# An antibody Fv against an ArsR/SmtB family transcription factor

A binder at this site has to serve two kinds of chemistry on one short helix, where small nonpolar side chains lie among hydroxyl groups and positive charges. It must cover the former without stranding the latter, while also fitting a neighbouring helix, loop and strand. The target is an ArsR/SmtB family transcription factor from Micrococcales, possibly a single domain of it.

Target sequence: MSTEVTARTSVLRALADPVRARVVEELAAGPQPAGELARRVGVSAPTMSKHLRTLLAAGLVVDARGEGDARLRVFRLDGGPVEEVRTWLDRVQAGWDEQLAAYRRHVELRTTTGADG

Starting antibody Fv: VH: EVQLQESGPSLVKPSQTLSLTCSVTGDSIADGDWSWIRKFPGNKLEYMGYIWFSGDIDYHPSLKSRISITRDTSKNQYYLQLNSVTTEDTATYYCARDDEGYWGQGTSVTVSS VL: DIVLTQSPATLSVTPGDSVSLSCRASQSVSSYLHWYQQKSHESPRLLIKYTDELASGIPSRFSGSGSGTDFTLSINSVETEDFGMYFCQQDLRHPLTFGGGTKLEIK

The two are predicted to dock like this:
Amino acid sequence: MSTEVTARTSVLRALADPVRARVVEELAAGPQPAGELARRVGVSAPTMSKHLRTLLAAGLVVDARGEGDARLRVFRLDGGPVEEVRTWLDRVQAGWDEQLAAYRRHVELRTTTGADG
Amino acid sequence: EVQLQESGPSLVKPSQTLSLTCSVTGDSIADGDWSWIRKFPGNKLEYMGYIWFSGDIDYHPSLKSRISITRDTSKNQYYLQLNSVTTEDTATYYCARDDEGYWGQGTSVTVSS
Amino acid sequence: DIVLTQSPATLSVTPGDSVSLSCRASQSVSSYLHWYQQKSHESPRLLIKYTDELASGIPSRFSGSGSGTDFTLSINSVETEDFGMYFCQQDLRHPLTFGGGTKLEIK
Repeated sequence: MSTEVTARTSVLRALADPVRARVVEELAAGPQPAGELARRVGVSAPTMSKHLRTLLAAGLVVDARGEGDARLRVFRLDGGPVEEVRTWLDRVQAGWDEQLAAYRRHVELRTTTGADG
Repeated sequence: EVQLQESGPSLVKPSQTLSLTCSVTGDSIADGDWSWIRKFPGNKLEYMGYIWFSGDIDYHPSLKSRISITRDTSKNQYYLQLNSVTTEDTATYYCARDDEGYWGQGTSVTVSS
Repeated sequence: DIVLTQSPATLSVTPGDSVSLSCRASQSVSSYLHWYQQKSHESPRLLIKYTDELASGIPSRFSGSGSGTDFTLSINSVETEDFGMYFCQQDLRHPLTFGGGTKLEIK
């Protein structure tokens, strides 16, 4: 089982929390400092810190080079991990669509021939 | 092992500034989340403020106009400054590593003439 | 501010009894409710995090339950070292708040 599967599982676990999902949505609109994220999401500083560390460890969030106060870290999404999950879901969906198409052909063949072979 | 130790005056006069230092050993303050908490007579606990690993700072709204928390990573220390104290600020003050649940021993501060 | 109301204020028990301490929040804190123990002349010690997760080194006779606004700390078979103050604390919403505490004392 490859590094891809391990990384994908880590990303999915990180996204499974409502606070972390909301953080990802907020960062999709642009980089921000942790304090601004806490205010926008509506959670306390320790709660945001915990979730932000989880997102950093999963690679979903990275430091961004910000303008302004150099003492404050600015965070942004890394699109790579999201792309990997999207690609995997696309593969699963394609396999499912193929199974449905094969089933449909099987049903249609039986109805046009009128008998089980 | 991570250890936190509060230091500063035990007696401060009203209207003066209370200044406390938290000295940390066994870990770097640059990598944790650090807070100041106080316990009033009567066992009431209050979070005063919080400095994040990211550098962000958050203060209790009732203290916002007179509190300052800063850090010095080269000394592995962080600091509390509380301006314009009154007798209502008499409490035991704790520094804590919030993300690990470690607290210092506490330092008793009395605000009195 | 989210107010945490602990009851009872004092609970007198004999070692070996099983007890439950209540913490009620003025609005939902989801699962973001923690429990601390503070014995005389000691710093607070984290017992339970996130409603029901035992902190490292805490005996299994401690357990937590609840959600939203109603939370319980349970101690199965109280031991003599368990007497002291117990505080609940929420960290979902700023400002962080503590309950007023429950004193567990020997009968």

Numbering is sequential along each chain. Structures and binding outcomes alike are computed rather than measured, reflecting how a model judges each interface. Every mutant is made from, and compared with, the best design so far, called the template.

At the start, the heavy chain covers target A45 to L56 and reaches A34, G35 and F75. The light chain meets target G42, S44, P46, T47, K50 and H51.

## CDR-H2 and flanking loops

The first mutant combines F to G at heavy-chain position 53 with Y to F at light-chain position 50, and it ranks far lower. In the template, heavy-chain F53 lies against target S49, L52, R53 and L56, while light-chain Y50 rests on target K50. The mutant cannot be placed reliably. Losing an entire ring from a largely nonpolar patch is a plausible cause, though the missing tyrosine hydroxyl may contribute.

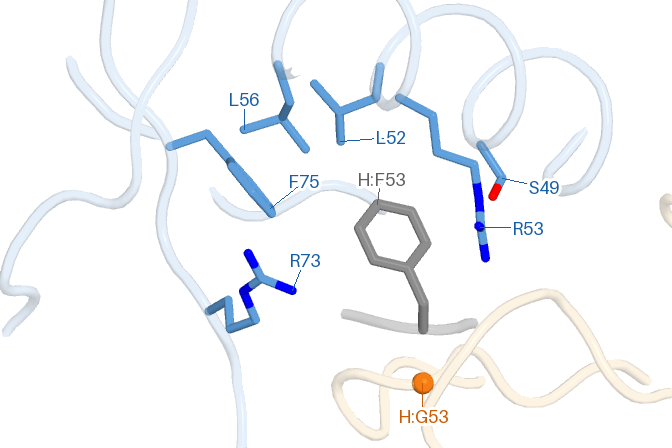
Heavy-chain F to G at position 53, overlaid on the template pose near target S49, L52, R53 and L56, with the old side chain gray, the new residue orange and the target blue. Throughout, dashed lines are the polar contacts of just the one model drawn; the text goes by what most predictions agree on, which may be fewer bonds.

On its own, F to Y at heavy-chain position 53 is predicted to be severely damaging. The ring is retained, yet the model again finds no dependable binding arrangement. The added hydroxyl may be too bulky or too polar for the surface around target L52 and L56.

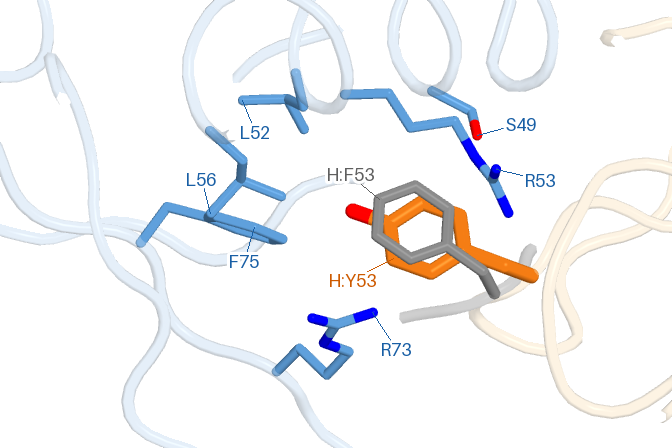
Heavy-chain F to Y at position 53, beside target S49, L52, R53, L56 and F75.

With Y to L at heavy-chain position 50 and F to L at heavy-chain position 53, the modelled interface deteriorates sharply. The template's Y50 covers target A45 and P46, so this mutant gives up rings at both ends of the helix, and its placement is uncertain. Branched leucines may fit less well than flat rings, but the blame cannot be divided between them.

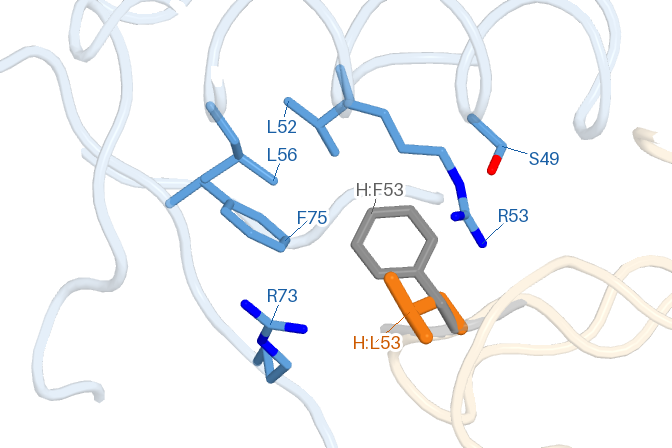
Heavy-chain F to L at position 53, overlaid on the template pose near target S49, L52, R53 and L56.

Pairing D to Q at heavy-chain position 31 with L to A at light-chain position 92 is predicted to be harmful. Heavy-chain D31 only grazes target R53, and light-chain L92 bonds to target S44 backbone to backbone, which alanine could also do. With no trustworthy model of the mutant complex, the contacts leave the decline unexplained. The starting design remains the template.

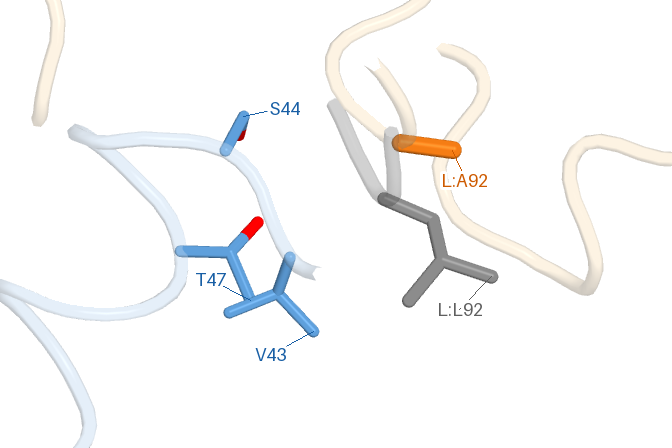
Light-chain L to A at position 92, near target V43, S44 and T47.

## Around target P46, S49 and R53

Changing D to E at light-chain position 91, in CDR-L3, is predicted to be advantageous. Both residues hydrogen-bond through their backbone to target S44 and T47, and the longer glutamate also reaches target P46. That contact may help, as may relief from having a short carboxylate close to the backbone. This mutant becomes the template.

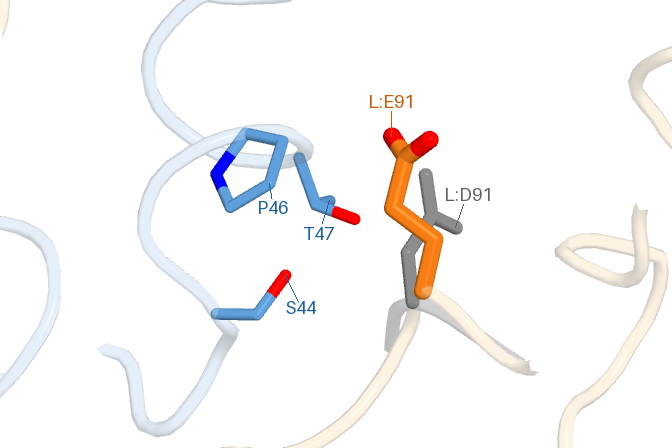
Light-chain D to E at position 91, with target S44, P46 and T47.

A mutant with D to Q at heavy-chain position 33, in CDR-H1, ranks much lower. The aspartate hydrogen-bonds to target S49 and forms a salt bridge with target R53. Glutamine is both neutral and longer, and the model no longer settles on a binding mode. Charge, length or both could matter.

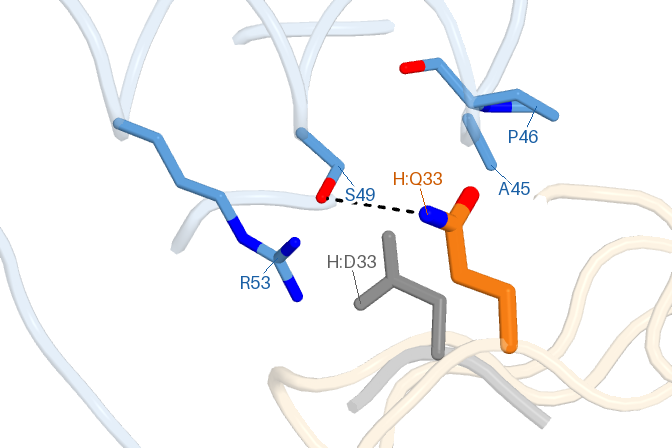
Heavy-chain D to Q at position 33, with target A45, P46, S49 and R53.

The modelled interface improves with D to W at heavy-chain position 98, in CDR-H3. Aspartate makes no persistent contact with the target, whereas tryptophan sits against target P46. Aromatic faces pair well with proline rings, and the change probably turns an unused polar position into nonpolar cover. W98 is carried forward.

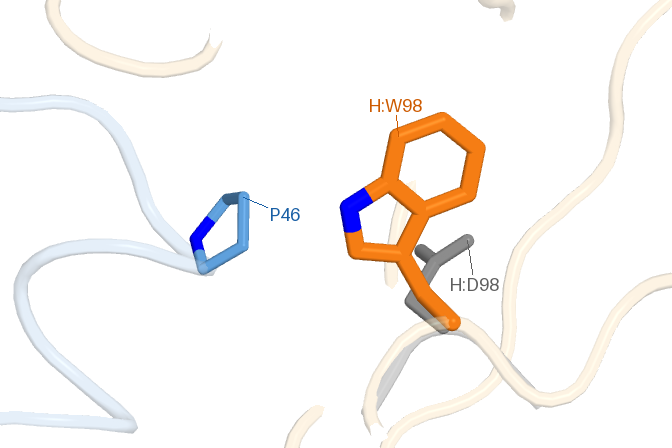
Heavy-chain D to W at position 98, next to target P46.

Next, D to E at heavy-chain position 33 is predicted to be highly damaging. Glutamate keeps the hydrogen bond to target S49 and the salt bridge with R53, and also presses against S49. In CDR-H2, however, heavy-chain D56 loses its packing on target A34 and G35, and heavy-chain S54 trades a backbone hydrogen bond with target R73 for simple contact. The extra methylene, shared with glutamine, may displace this loop, so charge alone appears insufficient.

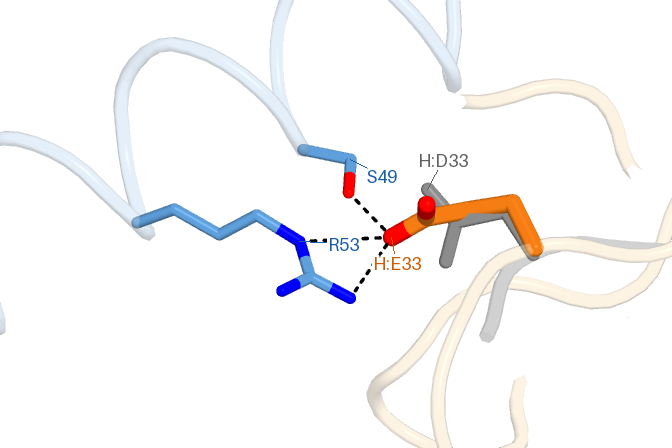
Heavy-chain D to E at position 33, with target S49 and R53.

## Heavy-chain position 52 and CDR-L3

The combination of W to F at heavy-chain position 52 and H to N at light-chain position 94 ranks lower. Tryptophan spans two target helices, touching A34, G35, A38, A45, M48 and S49, while this phenylalanine retains only A45 and S49. Either residue at light-chain position 94 merely brushes target S44. Reduced coverage may explain the decline, but neither change is tested alone.

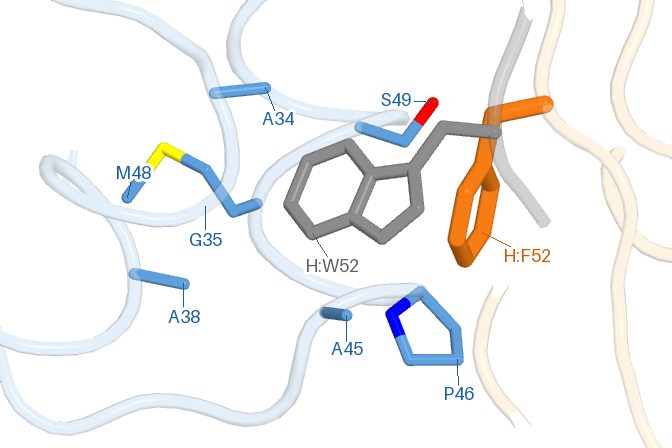
Heavy-chain W to F at position 52, among target A34, G35, A38, A45, M48 and S49.

When W to F at heavy-chain position 52 is instead joined by L to V at light-chain position 96, the modelled interface improves. Here phenylalanine keeps target A34, G35, A45, M48 and S49, giving up only A38. Valine contacts target P46 as leucine does, and heavy-chain S54 exchanges its backbone bond to target R73 for packing. The fit of F52 seems to depend on the accompanying change, and neither earns the credit alone. Both enter the template.

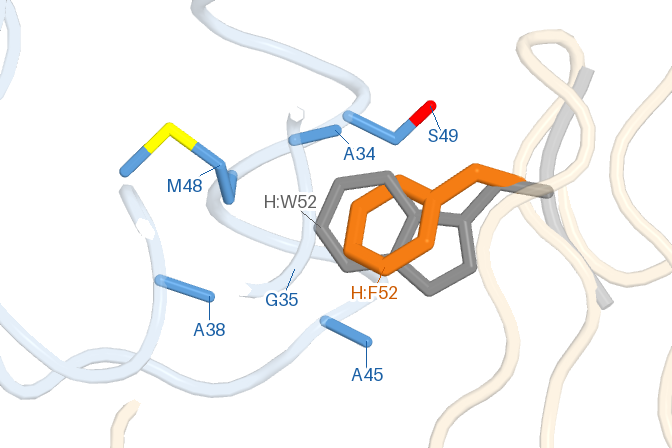
Heavy-chain W to F at position 52, shown with target A34, G35, A38, A45, M48 and S49.

Substituting R to F at light-chain position 93 is predicted to be tolerated, with no clear gain. Arginine's hydrogen bond to the backbone of target G42 gives way to glancing contact with G42 and S44. That bond apparently contributes little, and the template is unchanged.

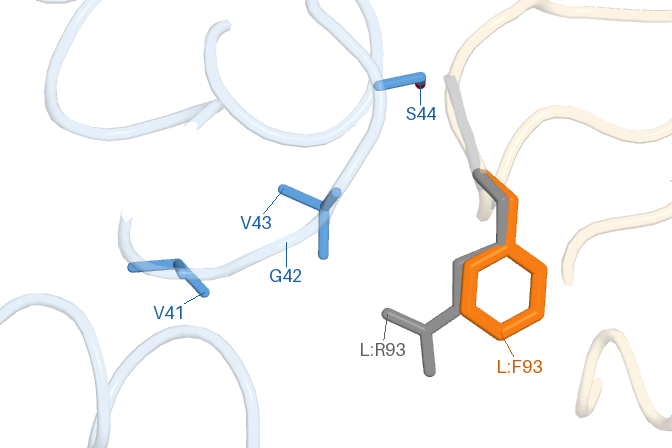
Light-chain R to F at position 93, beside target V41, G42, V43 and S44.

A mutant carrying D to S at heavy-chain position 99 and R to K at light-chain position 93 ranks about level with the template. Serine loses the salt bridge to target R53, lysine preserves the bond to the backbone of target G42, and light-chain E91 gains a hydrogen bond to target T47. The lost bridge may be dispensable while heavy-chain D33 is present, or the new bond may offset it. Neither change is retained.

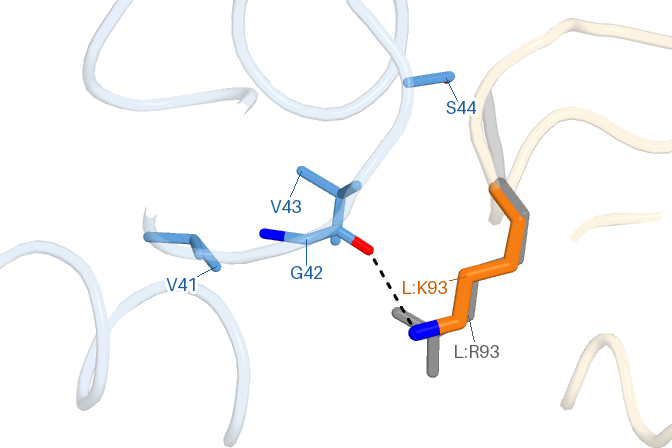
Light-chain R to K at position 93, beside target V41, G42, V43 and S44.

For F to R at heavy-chain position 52, the modelled interface deteriorates greatly. Arginine touches target A34, A45 and S49 but leaves G35 and M48. It hydrogen-bonds to S49 and the backbone of A45, as heavy-chain Y50 now does too, and heavy-chain S54 regains its backbone bond to target R73. These bonds probably cannot repay the cost of burying a charge on a mostly nonpolar surface.

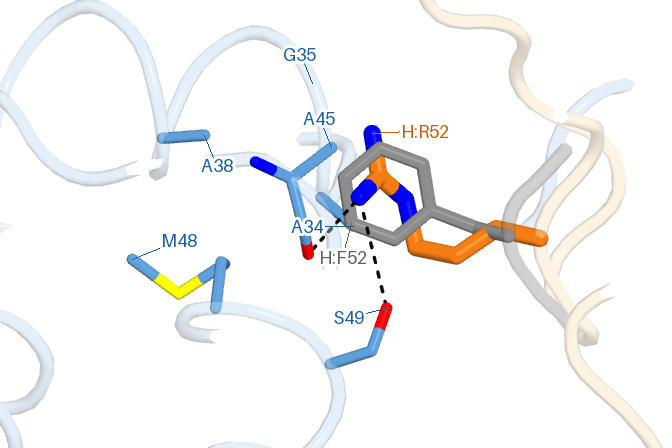
Heavy-chain F to R at position 52, among target A34, G35, A45, M48 and S49.

Trimming E to A at light-chain position 91 is predicted to be harmless. The backbone bonds to target S44 and T47 persist, while the contact with P46 disappears. Neither that contact nor the charge seems necessary in this template, so glutamate's earlier advantage may owe more to removing aspartate. E91 stays.

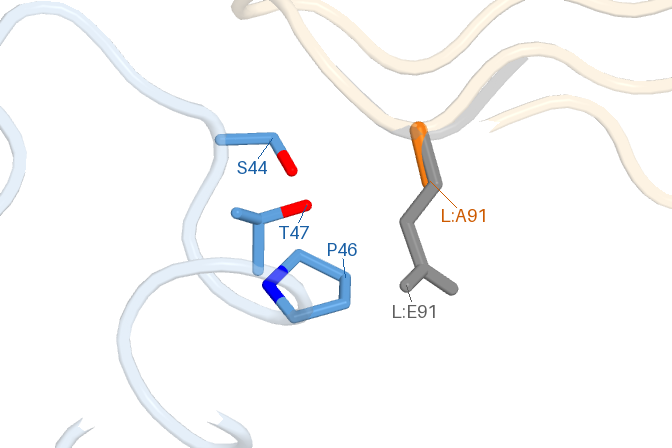
Light-chain E to A at position 91, with target S44, P46 and T47.

## CDR-H1 and CDR-L1

With D to T at heavy-chain position 31, the ranking is essentially unchanged. A marginal contact with target R53 becomes a hydrogen bond from the threonine backbone. An acid appears unnecessary here, and the template keeps D31.

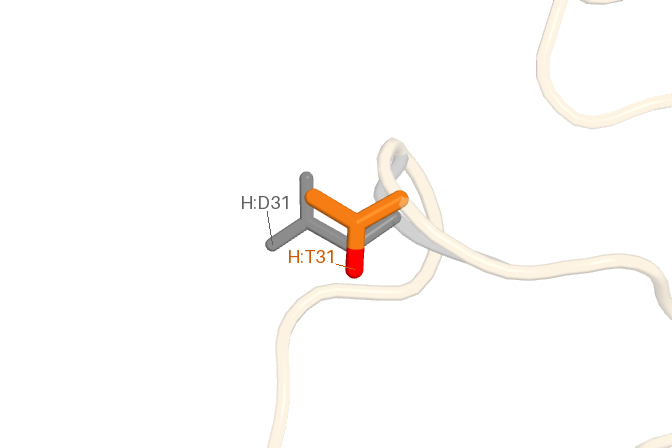
Heavy-chain D to T at position 31, with no target residue close enough to be drawn.

Changing Y to R at light-chain position 32 is predicted to be tolerated, without benefit. Like tyrosine, arginine lies against target T47 and hydrogen-bonds to H51, although heavy-chain S54 loses its packing on target R73. A long side chain with a polar tip seems adequate. The change is not adopted.

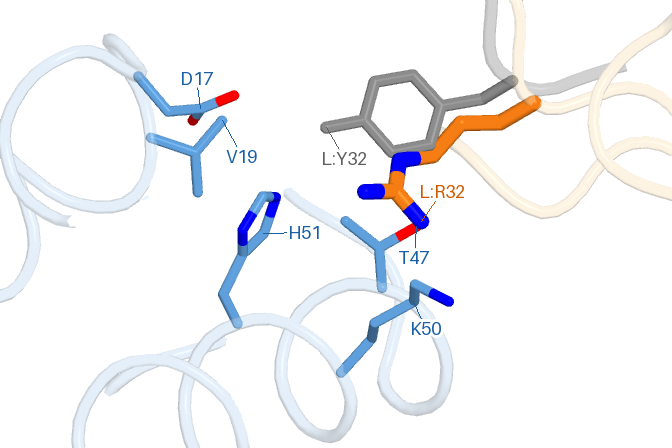
Light-chain Y to R at position 32, near target T47, K50 and H51.

## The whole interface

The best design carries W to F at heavy-chain position 52, D to W at heavy-chain position 98, D to E at light-chain position 91 and L to V at light-chain position 96. It ranks far higher than the start, and its interface is modelled with confidence.

Final antibody Fv: VH: EVQLQESGPSLVKPSQTLSLTCSVTGDSIADGDWSWIRKFPGNKLEYMGYIFFSGDIDYHPSLKSRISITRDTSKNQYYLQLNSVTTEDTATYYCARWDEGYWGQGTSVTVSS VL: DIVLTQSPATLSVTPGDSVSLSCRASQSVSSYLHWYQQKSHESPRLLIKYTDELASGIPSRFSGSGSGTDFTLSINSVETEDFGMYFCQQELRHPVTFGGGTKLEIK

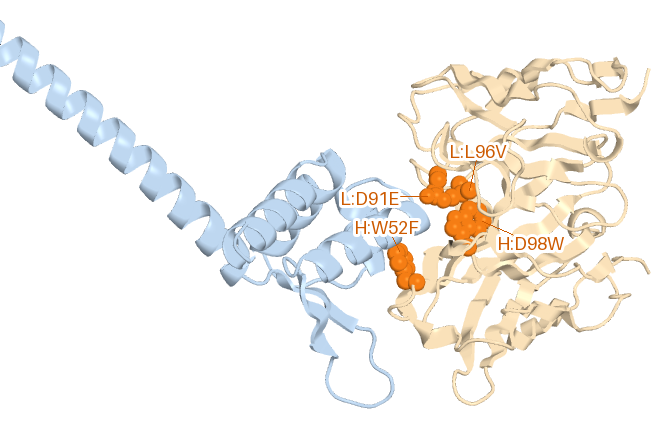
The final complex, with the target pale blue, the binder pale orange and side chains that differ from the start as orange spheres.

The predictions favor nonpolar cover along the target helix: phenylalanine at heavy-chain position 53 near target L56, an aromatic ring at heavy-chain position 52 across target A34, A45 and M48, and heavy-chain W98 on target P46, alongside heavy-chain Y50 and light-chain V96. They also favor a short acid, heavy-chain D33, facing target S49 and R53. Light-chain positions 91 and 92 hold the target around S44 through their backbones, with glutamate or alanine suiting position 91. Light-chain positions 32 and 93 and heavy-chain positions 31 and 99 accept some variation.

The predictions argue against lengthening heavy-chain D33, adding a hydroxyl to heavy-chain F53 or placing arginine at heavy-chain position 52, and mutants lacking the ring at position 53 also fare poorly. At this site they favor close, uncrowded packing over additional hydrogen bonds.